# Fitting a helical minibinder to ribosomal protein uL6

A lone tryptophan stood out on the target's surface, sharing a helix with a phenylalanine, a glycine and a methionine, with charged side chains around them. This site belonged to bacterial uL6, a protein of the large ribosomal subunit, and its partner was a three-helix minibinder of 65 residues. None of these binders was made or tested in a lab, so every structure and binding effect is a prediction.

Target sequence: MSRLGKLPIKIPAGVTVEIKDSLVTVKGPKGELKLSVRPEIAVQVEGDEAKVSIAIETKQSSAFWGMTRSLVANMVEGVTDGFNKNLELIGVGYRVKQEAPDTISLTLGFSHPVKIKAPEGIKFEVGENQTLTVKGIDKDLVGLTAAKIRKLRKPEPYKGKGIRYTGEKVRRKAGKAAKSAK

Starting binder: DEAAERRERLYRRIRELSARAEAARAAGDEEEEERADLELSETFGQLTKEEMYRYAREHLGLDPQ

In silico complex, binder last:
Amino acid sequence: MSRLGKLPIKIPAGVTVEIKDSLVTVKGPKGELKLSVRPEIAVQVEGDEAKVSIAIETKQSSAFWGMTRSLVANMVEGVTDGFNKNLELIGVGYRVKQEAPDTISLTLGFSHPVKIKAPEGIKFEVGENQTLTVKGIDKDLVGLTAAKIRKLRKPEPYKGKGIRYTGEKVRRKAGKAAKSAK
Amino acid sequence: DEAAERRERLYRRIRELSARAEAARAAGDEEEEERADLELSETFGQLTKEEMYRYAREHLGLDPQ
């Protein structure tokens, strides 16, 4: 049974999706991303939609389809709107400072500040109240960069001091009364 | 630690959804297959590309592309 391009991906104005030799290239206002696609999966552009379909049916085709569809959708969103991750520093004396457009300095209770330089394709934006935004078109690189920064001082389980994602639920220990009845 | 726990939970969900989709396909149940595929795509969207490729290596028996 053939699986036609289910759950098509809308291609916004200003974005192009091209397929050549199993290489998908997505170009948009914010940049360009590429993906090599498994031979079991086909990607086609029809009008303003990219359609991911199963070209070779196997027991694993649904997983490869889902993976490929997710990756292509992220590329389209990335080159259109971009991705960001928001972090905040919680704790007395914890600070983040913008040193340059691609460089930040973090004071985290170590003997020296930690300086982080953004990898290519990533920008930092230090905001008010010890907040930091990690931005880029590559969803995975944005997430990885944010995760590396959070790992410098993960939120501690009692008071939540550390670096957390905005809106992250921090409590780890059972029975600790952070804000609700047990 | 937390990242690893989340990843393994998502991998378990993907295995469950893949089995659902496969069973629906074998039974000719197109509506159920579409529902499973939708959830599968959404679940993969919660993984990084490296985590997706790791899943392919460890659970689908494939070399990285």

At the start, the binder's second helix lay against the target helix carrying Trp65. Its third helix reached target Gln60, Met67, Leu71 and Asp140, while its first touched Lys59 and Ser62. Each step was compared with the parent sequence, meaning the best design up to that point.

## Step 1: E30D

Following E30D, predicted binding to the target was essentially unaltered. Glu30, in the binder's second helix, had rested against target Met1. Aspartate kept the charge but was a carbon shorter, and it only grazed target Ser2. Elsewhere, binder Glu22 gained a hydrogen bond to target Ser62. The change was not kept.

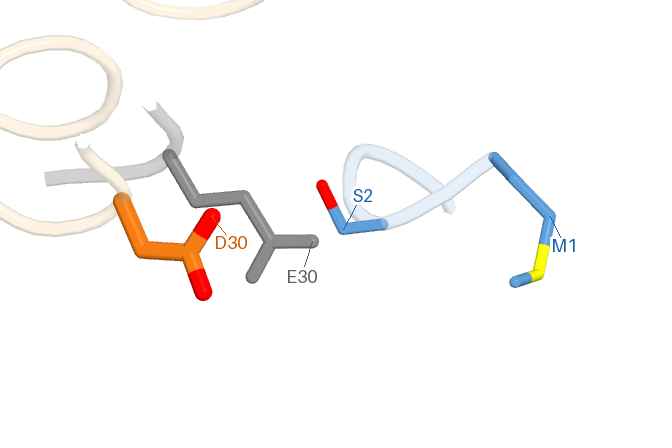
E30D beside target Met1 and Ser2, with the old side chain in gray, the new one in orange and target residues in blue. Throughout, dashed lines are the polar contacts of just the one model drawn; only those that persist from model to model count as bonds in the text.

## Step 2: E33D + P64L

Once E33D + P64L was introduced, the modelled interaction strengthened. In the binder's second helix, Glu33 had only brushed target Met1 and Lys6, whereas Asp33 formed a salt bridge with Lys6. In the binder's tail loop, Pro64 had lacked a steady partner, but Leu64 settled against target Arg38 and Phe64. Binder Glu22 also gained a hydrogen bond to target Ser62.

The charge pair, the added nonpolar contact or both could explain the gain, since neither change was tried alone. Both entered the parent sequence.

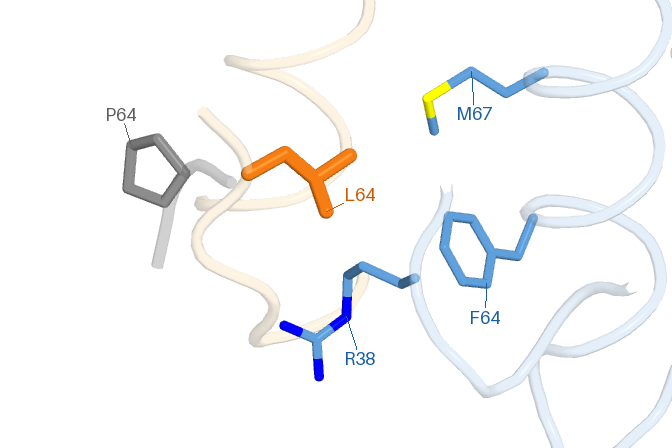
P64L with target Arg38, Phe64 and Met67.

## Step 3: A56L

Computed against the parent sequence, A56L was strongly negative for binding. Ala56, in the binder's third helix, had sat just within reach of target Met67. With leucine there, the binder could not be placed reliably on the target. A light contact need not mean spare room, and the larger side chain may have crowded the interface. Alanine stayed.

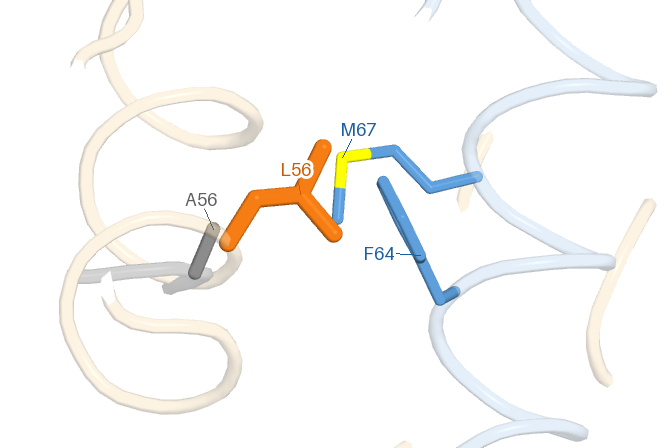
A56L laid onto the parent's pose, near target Phe64 and Met67.

## Step 4: F44N

With F44N, the binder's predicted affinity fell sharply. Phe44, in its second helix, had lain across target Ala63, Gly66 and Met67. Small residues such as alanine and glycine leave a shallow hollow on a helix, well suited to an aromatic ring. The smaller, polar asparagine probably could not fill it, and no dependable binding arrangement emerged. The change was dropped.

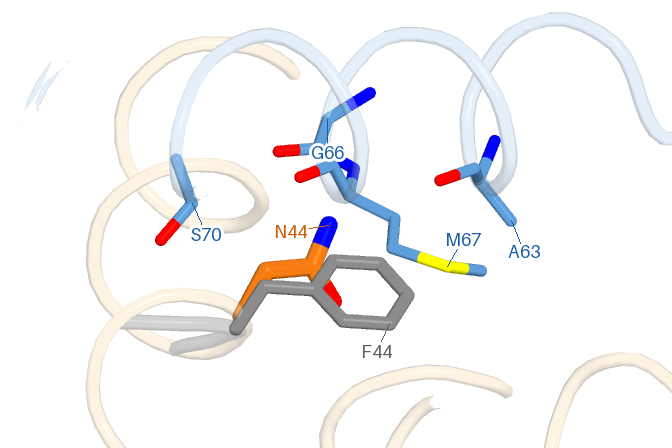
F44N laid onto the parent's pose, with target Ala63, Gly66, Met67 and Ser70.

## Step 5: K49H

Predicted binding after K49H was far worse than that of the parent sequence. Lys49, in the binder's third helix, had leaned on target Leu71 and Asp140 and made a backbone hydrogen bond with the latter. Lysine offers a flexible hydrocarbon stem and a positive tip, a plausible match for those greasy and acidic neighbors. Histidine is stiffer and usually neutral. The variant's position on the target was uncertain, and lysine was retained.

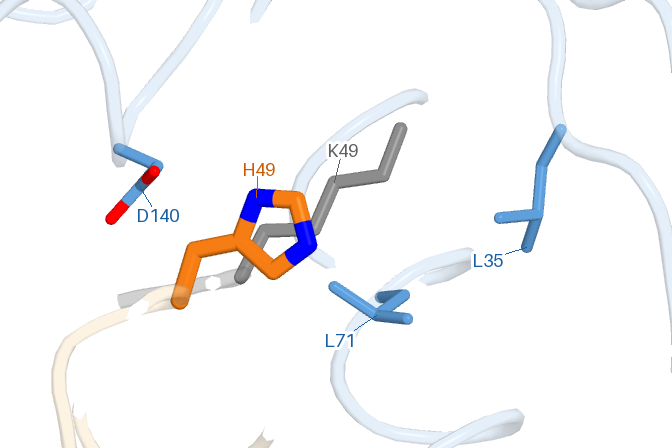
K49H with target Leu35, Leu71 and Asp140.

## Step 6: Y53V

Following Y53V, modelled binding was greatly reduced. Tyr53, in the binder's third helix, had made only glancing contact with target Leu35, Met67 and Leu71, yet the valine variant gave no convincing complex. Those contacts alone hardly explained so large a loss. The ring may have covered this nonpolar patch or supported the binder's own fold. It stayed in the parent sequence.

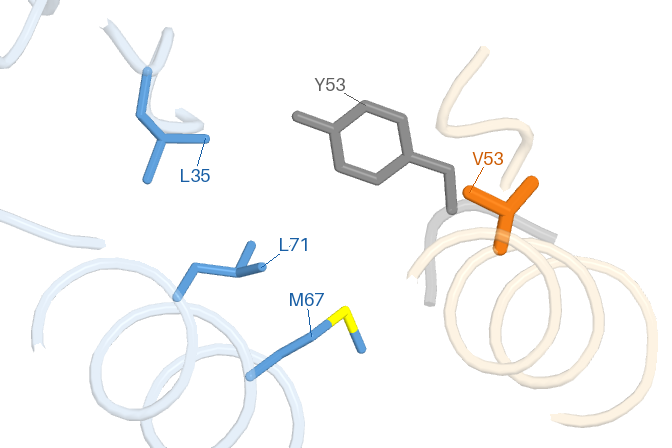
Y53V with target Leu35, Met67 and Leu71.

## Step 7: R25E + Y53Q

Once R25E + Y53Q was introduced, the predicted interaction weakened drastically. Arg25, in the binder's first helix, had hydrogen-bonded to target Ser62 and touched Arg3, although it sat close to the like charges of target Arg3 and Lys6. Glutamate might have eased that repulsion, but the variant had no well-defined placement.

Binder Tyr53 had again lost its ring beside the nonpolar patch, which may have been damaging enough. The effect of R25E could not be separated out, and neither change was kept.

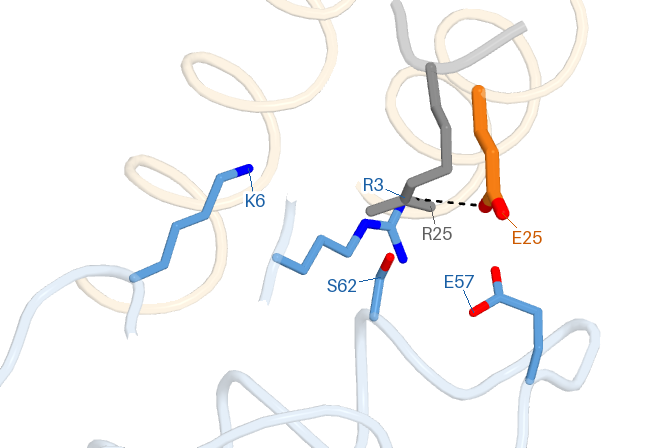
R25E with target Arg3, Lys6, Glu57 and Ser62.

## Step 8: F44S

Computed against the parent sequence, F44S came out heavily negative for binding. Serine had little to offer the surface of target Ala63, Gly66 and Met67 that binder Phe44 had covered, and no reliable complex resulted. As with asparagine, the loss of a broad hydrophobic face was the likely cause. Phenylalanine remained.

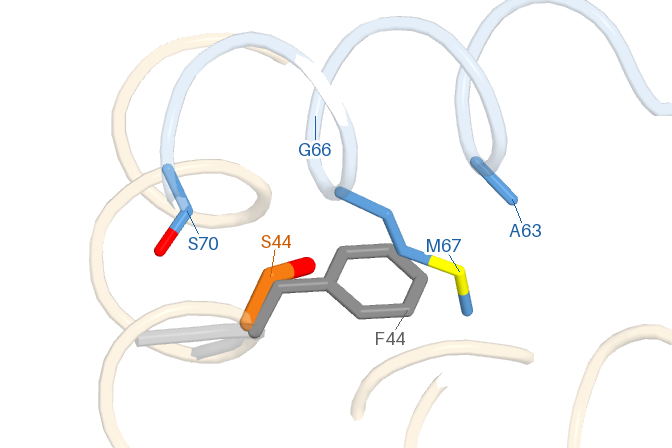
F44S with target Ala63, Gly66, Met67 and Ser70.

## Step 9: L62V

With L62V, the expected affinity for the target rose. In the binder's tail loop, Leu62 had rested on target Phe64, and the more compact valine met both Phe64 and Arg38.

Contacts shifted elsewhere too. Binder Glu22, Glu34 and Tyr53 now nestled against target Lys59, Lys6 and Met67, respectively. Binder Glu22 lost its hydrogen bond to target Ser62, and binder Gly45 its backbone hydrogen bond to target Lys139. The benefit may therefore have included a subtle reseating of the whole binder. L62V was carried forward.

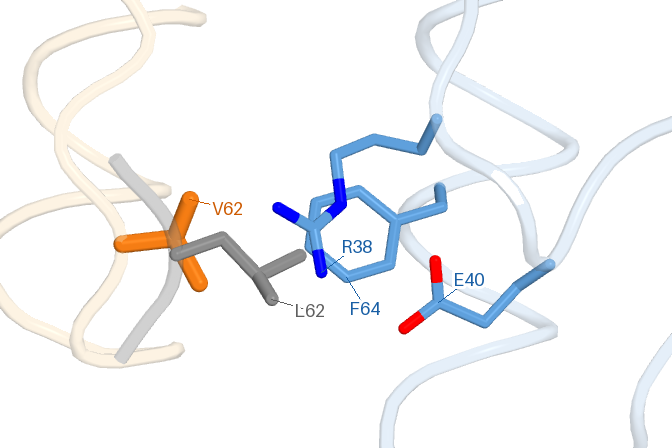
L62V with target Arg38, Glu40 and Phe64.

## Step 10: L60F

Modelled binding after L60F was worse than that of the parent sequence. Leu60, in the binder's third helix, had fitted against target Gln60, Ala63 and Phe64. Phenylalanine kept those neighbors but lost the backbone hydrogen bond to Gln60, perhaps because the bulkier ring nudged the helix end away. Leucine was retained.

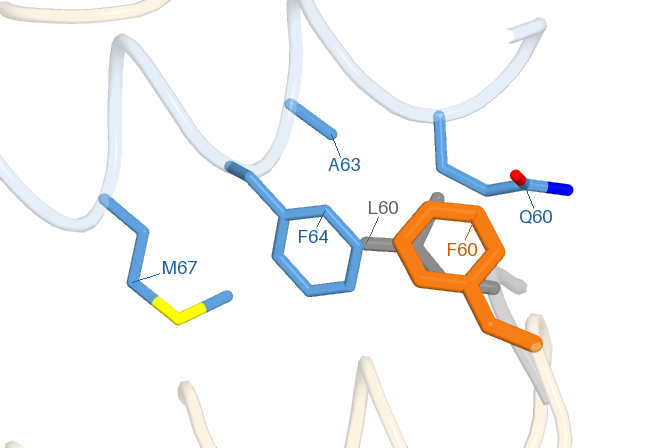
L60F with target Gln60, Ala63, Phe64 and Met67.

## Step 11: R25V + F44Q

Following R25V + F44Q, predicted binding was severely reduced. In the parent sequence, binder Arg25 now formed a salt bridge with target Glu57 alongside its hydrogen bond to Ser62, and a valine side chain could supply neither. Glutamine at binder position 44 replaced the ring over target Ala63, Gly66 and Met67 with a polar amide.

The variant found no trustworthy fit and was discarded. Earlier steps suggested that losing Phe44 could suffice, leaving the cost of R25V unknown.

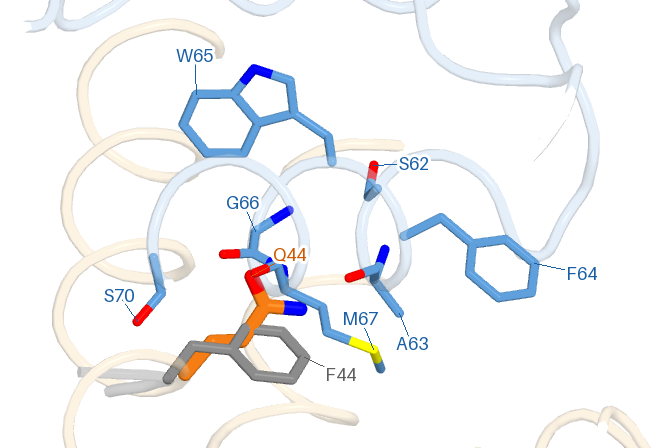
F44Q laid onto the parent's pose, with target Ser62 through Met67 and Ser70.

## Step 12: V62I

Once V62I was introduced, the computed interaction weakened. Isoleucine in the binder's tail touched target Arg38 and Phe64 just as valine had, so the contacts did not explain the loss. Valine had now outperformed both leucine and isoleucine, each a carbon larger, which suggested a snug size limit. It stayed.

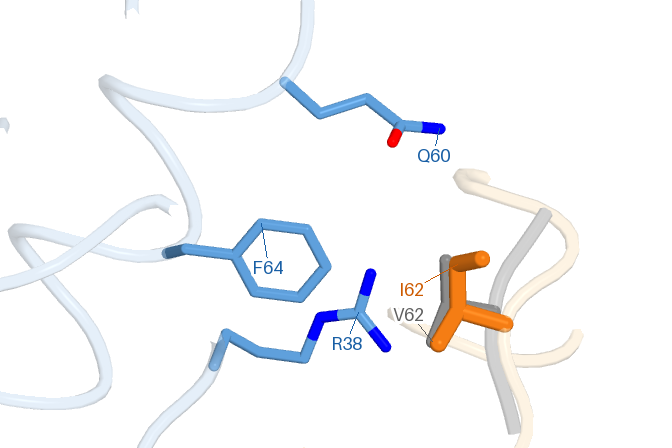
V62I with target Arg38, Gln60 and Phe64.

## Step 13: S18I

Computed against the parent sequence, S18I was roughly flat for binding. Ser18, in the binder's first helix, had skimmed target Ser62 and Ala63, and isoleucine pressed on both. Binder Glu2 also gained a salt bridge with target Arg171. However, binder Glu22, Tyr53 and Val62 lost their respective packing against target Lys59, Met67 and Arg38. Gains and losses may have cancelled, and the change was not adopted.

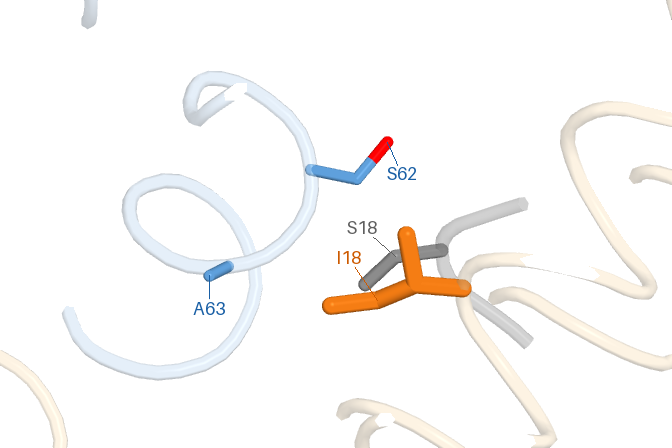
S18I with target Ser62 and Ala63.

## Step 14: S41V

With S41V, the binder's predicted affinity rose. Ser41, in its second helix, had touched target Trp65. Valine held that contact and also reached target Leu7 and Arg69. A small hydrophobic side chain probably suited the tryptophan ring, the leucine and the arginine's hydrocarbon stem better than a hydroxyl did. S41V joined the parent sequence.

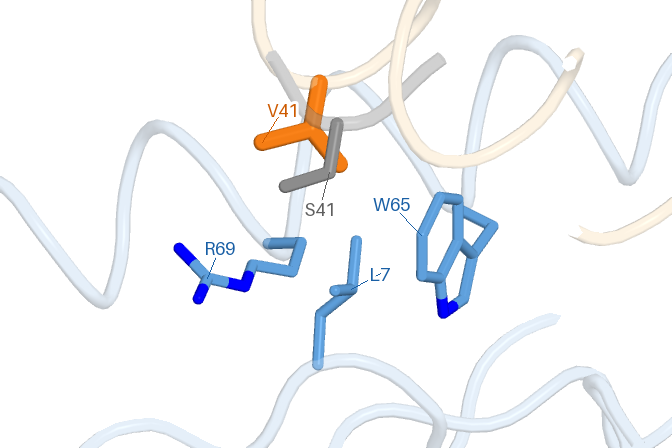
S41V with target Leu7, Trp65 and Arg69.

## Step 15: E22G

Predicted binding after E22G was on par with that of the parent sequence. Glu22, in the binder's first helix, had lain against target Lys59, while glycine made only faint contact with target Ser62. Removing a whole side chain to so little effect suggested that it had contributed little. The change was not kept.

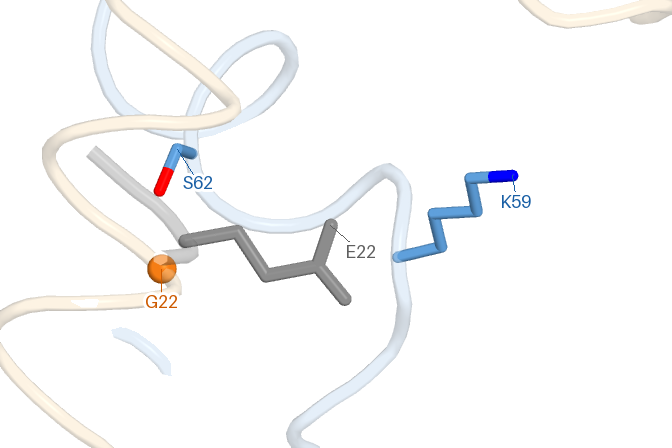
E22G with target Lys59 and Ser62.

## The resulting design

The best design overall came from step 14 and carried E33D + S41V + L62V + P64L. It was predicted to bind far better than the start, with a confidently modelled interface.

Final binder: DEAAERRERLYRRIRELSARAEAARAAGDEEEDERADLELVETFGQLTKEEMYRYAREHLGVDLQ

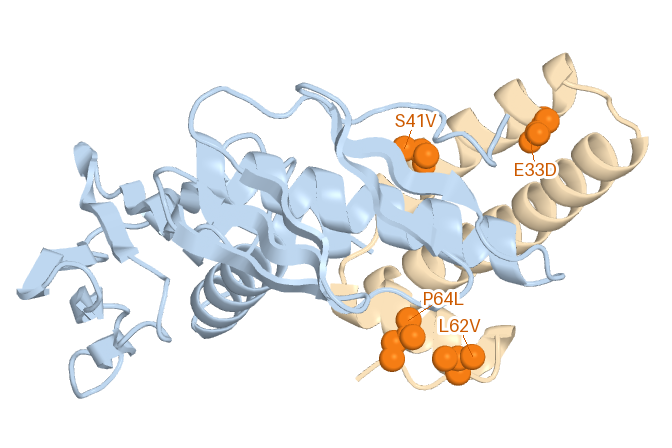
The final complex, with the target in pale blue, the binder in pale orange and side chains that differ from the start as orange spheres.

## What uL6 wants from a binder

The predictions favored a closely fitted, largely nonpolar core. That meant an aromatic ring at binder position 44 over target Ala63, Gly66 and Met67, a tyrosine at binder 53 beside Met67, and a long, flexible lysine at binder 49 against target Leu71 and Asp140. Compact valines did best at binder 41, by target Trp65, and at binder 62, by target Arg38 and Phe64. Leucine at binder 60 preserved the backbone hydrogen bond to target Gln60.

Around that core, binder Asp33 facing target Lys6 and binder Leu64 facing target Arg38 were favored as a pair. Binder Arg25 and Asp37 formed salt bridges with target Glu57 and Lys6, though their individual worth was not isolated. Binder positions 18, 22 and 30 tolerated the changes tried without benefiting.

The predictions argued against polar replacements at binder position 44, removing the ring at 53, histidine at 49, and extra bulk at 56, 60 or 62.